Mutations in a minibinder designed against a Rhodospirillales thioesterase

The target is a thioesterase from Rhodospirillales.

Target sequence: MNATSADILPLSKVINILRDEDRLTDINGLVPYADFLGVVSAFEGGELVSRLPFREDMIGNYTTRIFHGGVLGALMEQAAYVHLLHDLKRLRLPKVINISINYLRPVVPEDVLAGCITVRQGARIANVRVRSWQTSWNEPVGTADVHFLLPKIRK

Starting binder sequence: MSDEILEATQTFPESYRDEDGELREIPTTITVRVPKSTGYDPRAVAEGLRISTGLLQALDRLR

Structure prediction before any mutation:
Amino acid sequence: MNATSADILPLSKVINILRDEDRLTDINGLVPYADFLGVVSAFEGGELVSRLPFREDMIGNYTTRIFHGGVLGALMEQAAYVHLLHDLKRLRLPKVINISINYLRPVVPEDVLAGCITVRQGARIANVRVRSWQTSWNEPVGTADVHFLLPKIRK
Amino acid sequence: MSDEILEATQTFPESYRDEDGELREIPTTITVRVPKSTGYDPRAVAEGLRISTGLLQALDRLR
């Protein structure tokens, strides 16, 4: 067994280790922007939920106290990515080919939650739909549709 | 007063390795829609998301 850290392993091997250990949600720590934001994913009642913990440095307009505009999008993108990795039965490294984001409400200085469904998983393309909310699931702050290319694992 | 929706779209090339190890290029598109009342600039939001998407897409090359 190679004693060197996972830092030098290919990503596909790291993901397989995480999958075998039932720790796929730890992939967030390997994605630099998700790690910077502190995105945490966990199962709640059988559904994968991603959380962006509030931090004061996320406020983009201090007069209105709403988040920087890109933060919600990054959360929803990461939520879709980790959700899809968990849904895939075979290892693929999904590549974003299209992402459409609708902001619905200002994001207030509280945690943000995101949940996903896989709308379609074909051989080469997957579509994940994201809903984000703060206080109530019925009052979303944003939605997204993400299409991924699913290339076969290269050797 | 109705809440006007502002929109921005960016398309940029991204790459991936196919099953034979060949680097392929595919256009990636980001579309952002925001209500004007939020004060968000959809171009700035799309630009920030492009950076996030780029880091995510490059993950296997950074290792």

All structures and outcomes here are computed predictions, with no laboratory measurement behind them.

The first candidate carries Glu19→Arg, and its complex with the target is predicted to be no tighter or looser than that of the parent sequence, the best design so far. Both side chains lie against target Lys152 from a binder loop. Charge seems to matter little here, and Glu19 stays.

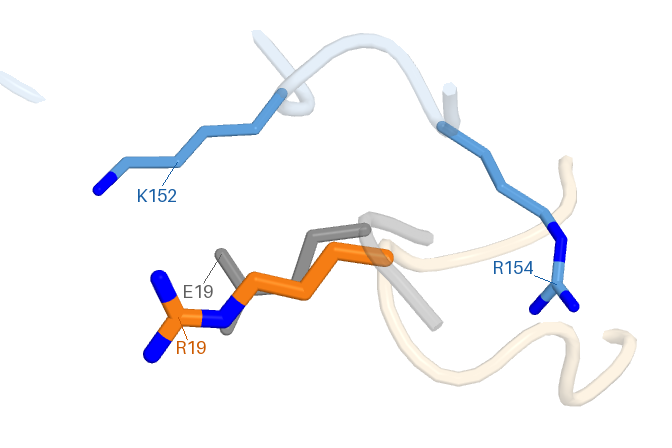
Glu19→Arg beside target Lys152 and Arg154, with the old side chain gray, the new one orange and target residues blue. Throughout, dashed lines are the polar contacts of just the one model drawn; the description keeps to bonds found in a majority of the models.

In terms of predicted binding, Arg17→Tyr with Ile30→Glu and Arg33→Thr is a large step backward. Tyr17 only grazes the target. On the binder's second strand, Thr33 keeps the backbone hydrogen bonds to target Ile101 and Tyr103 and adds a bond to Asn102. Glu30 puts a charge against hydrophobic target Ile99, a plausible cost, though it is not tested alone. The set is dropped.

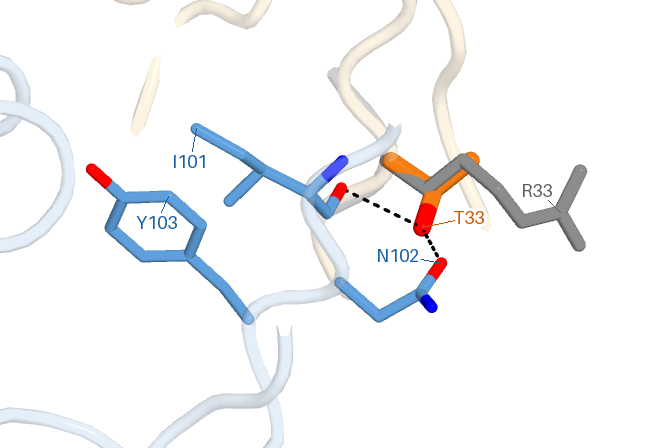
Arg33→Thr with target Ile101, Asn102 and Tyr103.

Binding strength for the Thr53→Val variant is predicted to be higher than for the parent sequence. In the binder's helix, Thr53 hydrogen-bonds to target Glu77 and touches Val96. Valine, similar in shape, gives up the hydroxyl and keeps the Val96 contact, which suggests that a nonpolar group is worth more here than the side-chain bond. This candidate becomes the parent sequence.

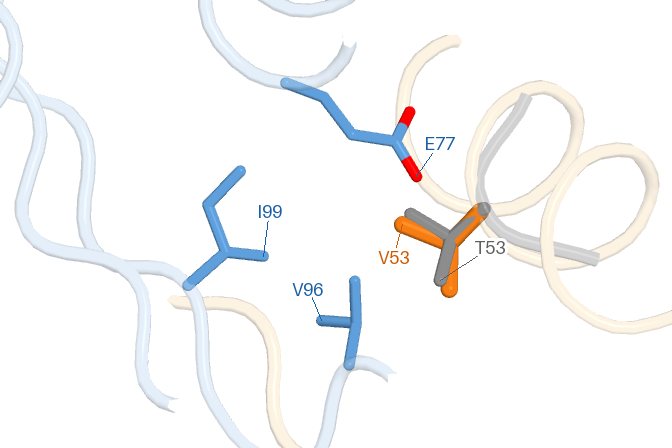
Thr53→Val with target Glu77, Val96 and Ile99.

With Asp20→Thr, Leu55→Ile and Leu56→Phe, the binder is expected to hold the target less firmly. Loop position 20 remains peripheral. In the helix, Ile55 adds target Pro32 to its Tyr33 contact, and Phe56 meets the same Val31, Glu77 and Tyr81 as leucine. Binder Gln57 and Asp60 lose packing against target Val96 and Leu11, respectively, so the helix may sit less well. None of these mutations is kept.

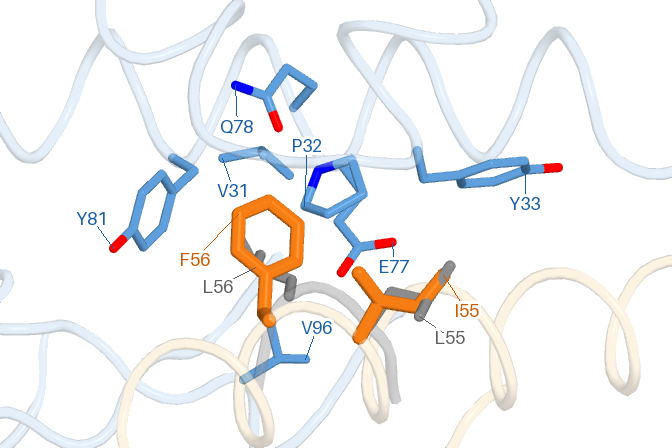
Leu56→Phe and Leu55→Ile among target Val31, Pro32, Tyr33, Glu77 and Tyr81.

The variant with Pro35→Leu, Gln57→Asn and Arg63→Asp is predicted to bind more avidly than the parent sequence. Proline has no backbone NH to donate, whereas Leu35 extends the strand pairing with a hydrogen bond to target Tyr103 and also touches Leu104. Asn57 preserves the helix's contacts with target Lys95 and Val96 and adds a hydrogen bond to Lys95. At the binder's C-terminus, Asp63 replaces arginine's packing against target Ile8 and Leu11 with hydrogen bonds to Ser12 and the Leu11 backbone. Any of the three could contribute, and all are carried forward.

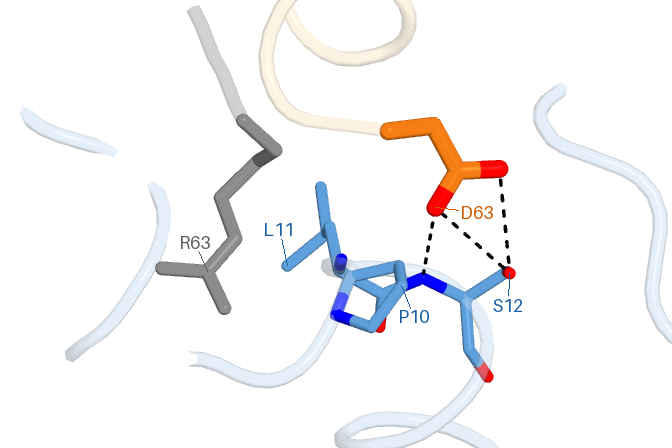
Arg63→Asp near target Pro10, Leu11 and Ser12, with the old binder superimposed on the new pose.

The complex formed with Pro27→Val, Thr38→Asp and Val53→Ile is expected to be about as tight as before. Position 27 still only brushes target Ile97, and Ile53 keeps the Val96 contact. In the loop after the second strand, Asp38 retains target Pro106 but loses Leu104 and Arg105, while binder Leu35 loses its bond to Tyr103. The contacts do not explain why these losses go unpenalized. The parent sequence is unchanged.

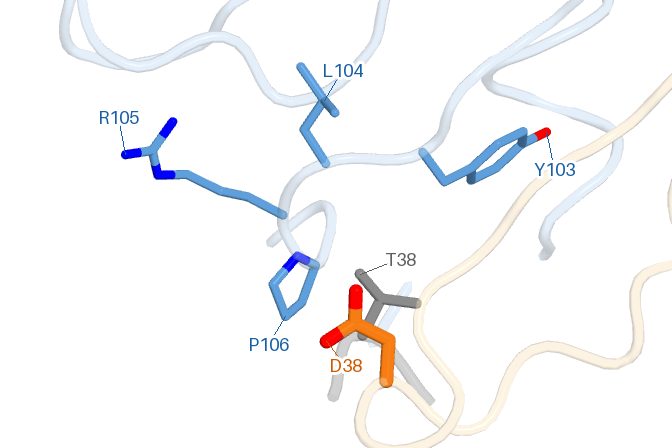
Thr38→Asp beside target Tyr103, Leu104, Arg105 and Pro106.

For predicted binding, the combination of Tyr16→Lys, Ile30→Leu, Leu59→Glu and Leu62→Tyr is neither a gain nor a loss. Lys16, on the first strand, trades target Leu149 for Ile97, and Leu30 stays against Ile99. Near the end of the helix, Glu59 exchanges target Val31 and Tyr81 for Pro32, and Tyr62 loses its hold on Leu11. These positions appear tolerant, although opposing effects could cancel. The set is not adopted.

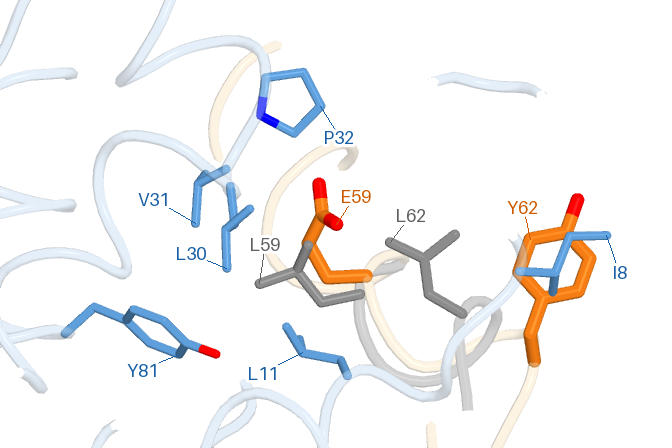
Leu59→Glu and Leu62→Tyr near target Leu11, Val31, Pro32 and Tyr81.

Modelled binding strength for the variant with Thr28→Gly, Tyr40→Val and Ser52→Asn is lower than for the parent sequence. Binder Tyr40 reaches from its loop to target Ile66, Gly69, Tyr103 and Val107 and hydrogen-bonds to the backbone of Phe67 and Val107. The much shorter valine touches only Tyr103. Gly28 loses a bond to target Val96 and most of its contact with Ile97, while Asn52 still bonds to Glu77. The missing tyrosine is a reasonable but unproven cause, and the candidate is discarded.

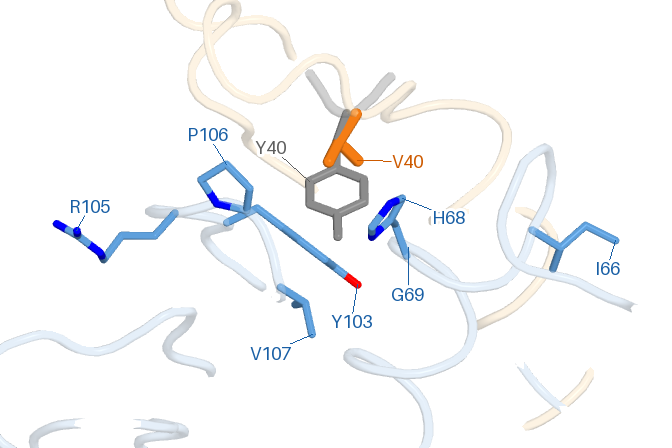
Tyr40→Val with target Ile66, Gly69, Tyr103 and Val107.

With Val34→Phe, Leu49→Phe and Leu62→Met, the binder is predicted to hold the target far less firmly. Phe34 still meets target Tyr103, and Met62 touches Leu11 without the former backbone bond. Binder position 49 lies between the target's helix at Gly73 and its strand at Ile99 and Ile101, and phenylalanine there additionally contacts Ala74 and Glu77. Rigid rings may crowd the interface, consistent with binder Thr38 and Tyr40 losing packing against target Leu104 and Val107, respectively. The parent sequence stands.

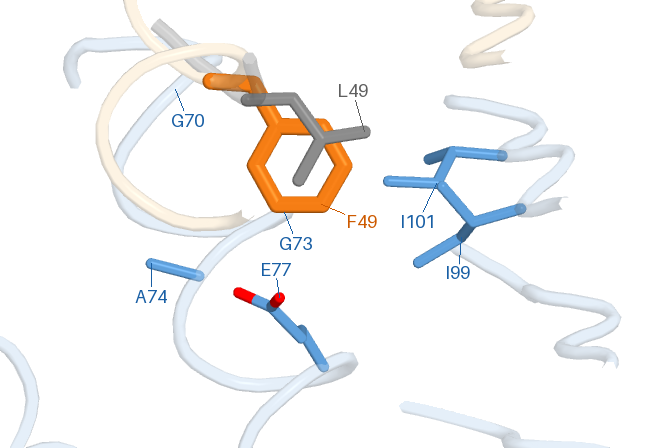
Leu49→Phe among target Gly73, Ala74, Glu77, Ile99 and Ile101.

The Leu56→Trp variant is expected to bind about as well as the parent sequence. The indole keeps leucine's contacts with target Val31, Glu77 and Tyr81 and also reaches Ile27, Ala34 and Gln78, while binder Leu62 loses its backbone bond to Leu11. The site appears to have room for a large ring, so size alone is unlikely to explain the result for the Phe56 candidate. Leu56 is retained.

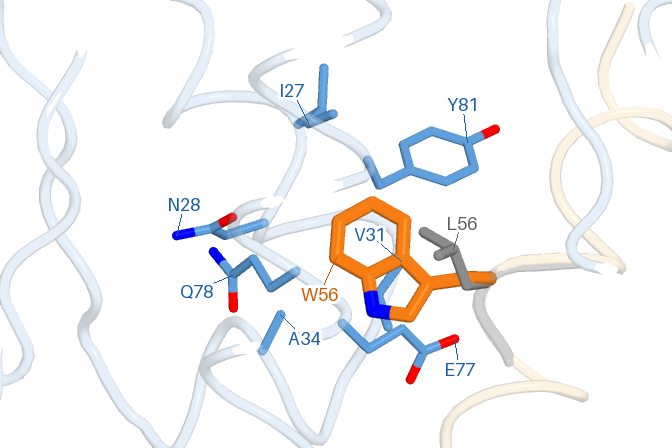
Leu56→Trp among target Ile27, Val31, Ala34, Glu77, Gln78 and Tyr81.

With Ile30→Val, the complex is predicted to be no different in stability. Valine is one carbon smaller but still rests against target Ile99. As with leucine earlier, a branched hydrophobic side chain seems sufficient at this strand position. Ile30 remains.

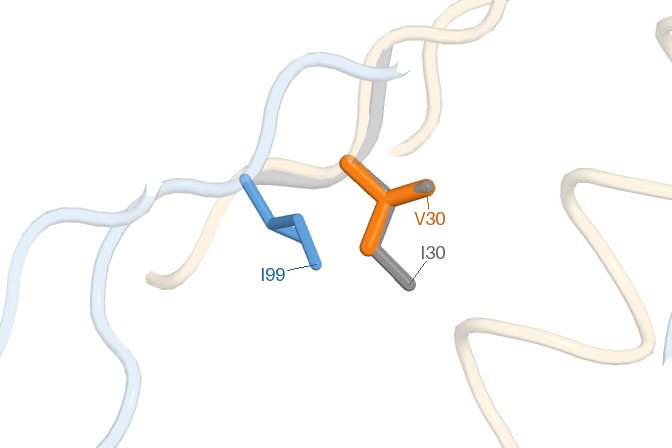
Ile30→Val against target Ile99.

In terms of computed binding, Val53→Ile on its own is neutral. Isoleucine keeps the target Val96 contact and adds packing against Glu77, but binder Leu49 loses target Ile99 and binder Leu56 loses Val31. The extra carbon may simply redistribute packing along the helix, and valine is kept.

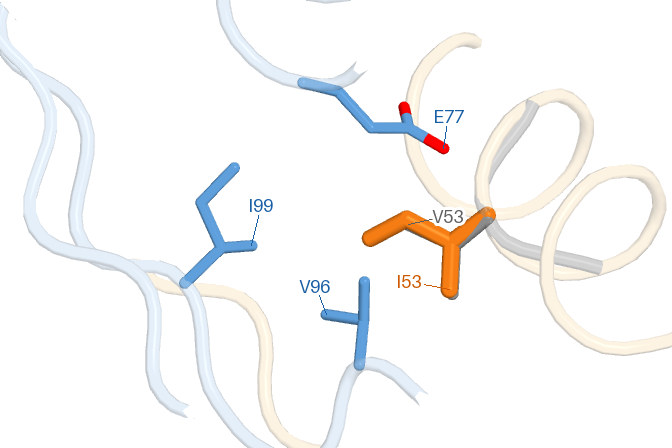
Val53→Ile with target Glu77, Val96 and Ile99.

Predicted binding strength with Val53→Trp, Leu59→Ile and Leu62→Phe falls below that of the parent sequence. Trp53 spreads over target Val96, Ile97 and Ile99, while hydrogen bonds from binder Ser52 to target Glu77 and from binder Asn57 to target Lys95 disappear. Ile59 trades target Leu11, Val31 and Tyr81 for Pro32, and Phe62 leaves Leu11. Since similar losses at 59 and 62 are tolerated in an earlier candidate, the bulky tryptophan displacing the helix is a plausible explanation. The set is rejected.

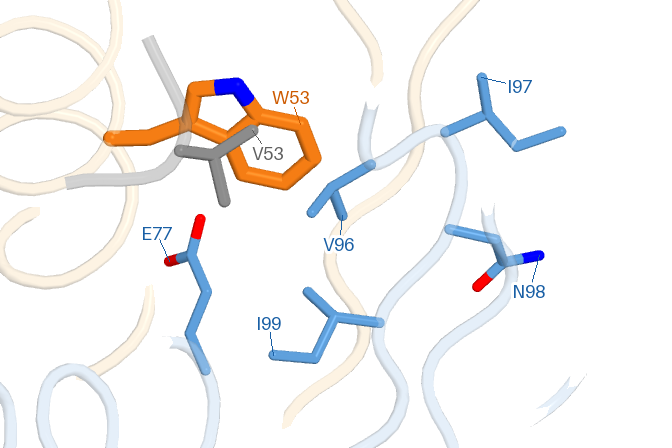
Val53→Trp beside target Glu77, Val96, Ile97 and Ile99.

With Thr28→Ala, Ala44→Glu, Gly48→Ala and Leu49→Met, the binder is expected to hold the target more firmly. Ala28 gives up the bond to target Val96 but, unlike glycine, keeps its packing against Ile97. Glu44 makes no steady target contact, and Ala48 only skims Gly70, though alanine generally stabilizes a helix better than glycine. Met49 retains target Gly73 and Ile101 and exchanges Ile99 for Glu77, and its flexible chain may fit where a ring does not. Binder Glu14 also gains a salt bridge to target Lys95. The contributions cannot be separated, and all four mutations enter the parent sequence.

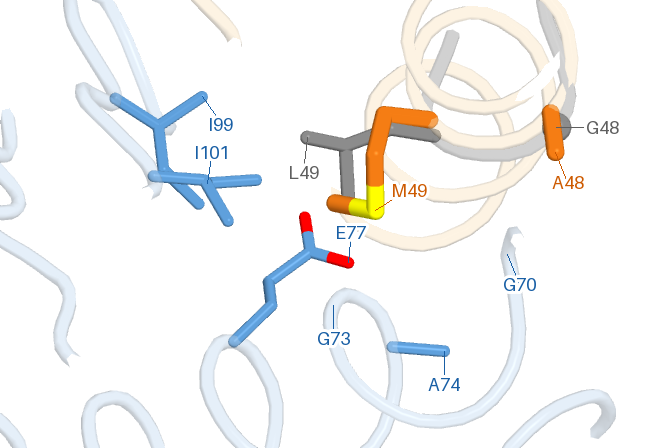
Leu49→Met and Gly48→Ala near target Gly70, Gly73, Glu77, Ile99 and Ile101.

The Leu55→Phe variant is predicted to bind as avidly as the parent sequence. Both side chains lie against target Tyr33, and binder Leu59 loses contact with Val31. An aromatic partner for the tyrosine apparently offers no net advantage, so Leu55 stays.

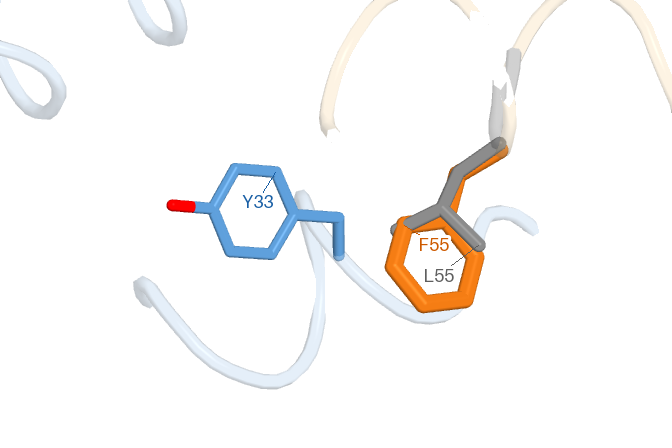
Leu55→Phe beside target Tyr33.

The complex formed with Ile30→Ala, Tyr40→Phe, Met49→Ser and Asp63→Ala is expected to be much looser than with the parent sequence. Ala30 scarcely reaches target Ile99, and Ser49 keeps only faint contact with Glu77 and Ile101. Phe40 still lies against target Gly69, Tyr103 and Val107 but, lacking the hydroxyl, loses the bonds to the Phe67 and Val107 backbone. Ala63 no longer bonds to target Ser12. Hydrophobic packing and polar anchors are removed together, so no single loss can be blamed. The candidate is dropped.

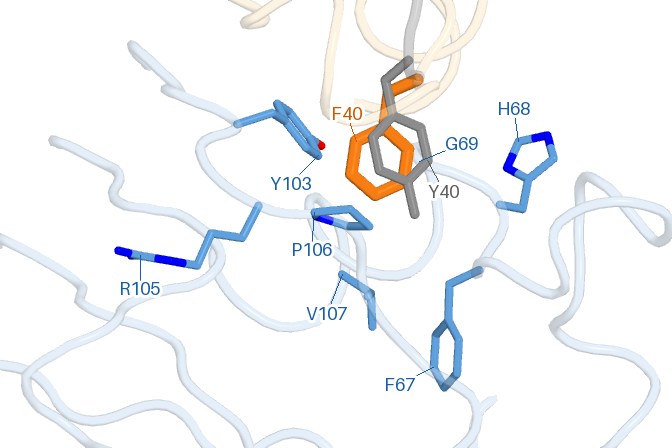
Tyr40→Phe with target Phe67, His68, Gly69, Tyr103 and Val107.

For predicted binding, Asp60→Ser is neither an improvement nor a setback. Serine replaces the helix's salt bridge to target Lys95 with simple contacts to Leu93 and Lys95. That ion pair therefore seems dispensable, and Asp60 is left in place.

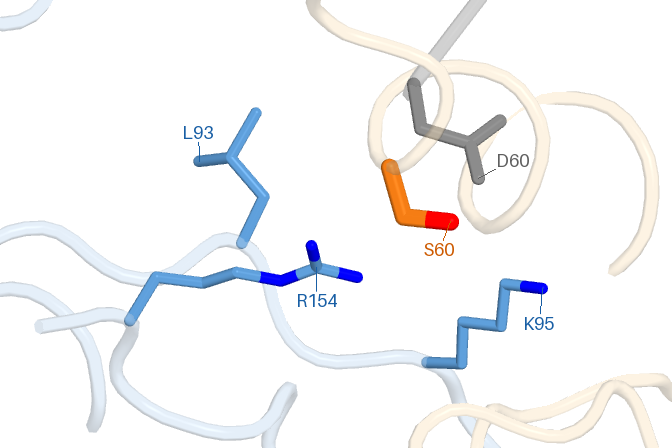
Asp60→Ser near target Leu93, Lys95 and Arg154.

The best design overall carries Thr28→Ala, Pro35→Leu, Ala44→Glu, Gly48→Ala, Leu49→Met, Thr53→Val, Gln57→Asn and Arg63→Asp. It is predicted to bind far better than the starting binder, and its interface is modelled with confidence.

Final binder sequence: MSDEILEATQTFPESYRDEDGELREIPATITVRVLKSTGYDPREVAEAMRISVGLLNALDRLD

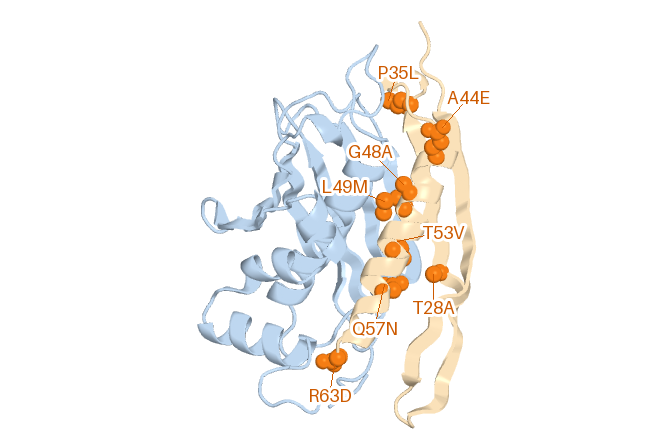
The final complex, with the target pale blue, the binder pale orange and side chains that differ from the start shown as orange spheres.

The predictions favor a binder that pairs a strand with target Ile97 through Tyr103, using the backbone of positions 29, 31, 33 and 35, and lays a helix alongside. On the strand, they favor a branched hydrophobic residue at 30 against target Ile99. Leucine at 35, which can extend the pairing, and alanine at 28 both arrive in improved combinations. In the following loop, the favored residue at 40 is tyrosine, whose ring and hydroxyl engage the target around Phe67, Gly69, Tyr103 and Val107.

On the helix, the predictions favor methionine or leucine at 49, near target Gly73 and Ile101, and valine or isoleucine at 53, against Val96. Valine in place of threonine at 53 is the only gain traced to a single mutation. Polar side chains complete the modelled interface, with binder Ser52 bonding to target Glu77, Asn57 to the Val96 backbone and Asp63 to Ser12. Larger rings at 55 and 56, charge reversal at 19 and removal of the charge at 60 bring no predicted benefit.

The substitutions to avoid are inferred only from combinations: glutamate or alanine at 30, glycine at 28, replacement of Tyr40, serine at 49, and bulky aromatics at 34, 49 or 53. Overall, the predictions favor continuous strand pairing and moderately sized hydrophobic side chains at the center of the interface over larger ones that merely touch more of the target.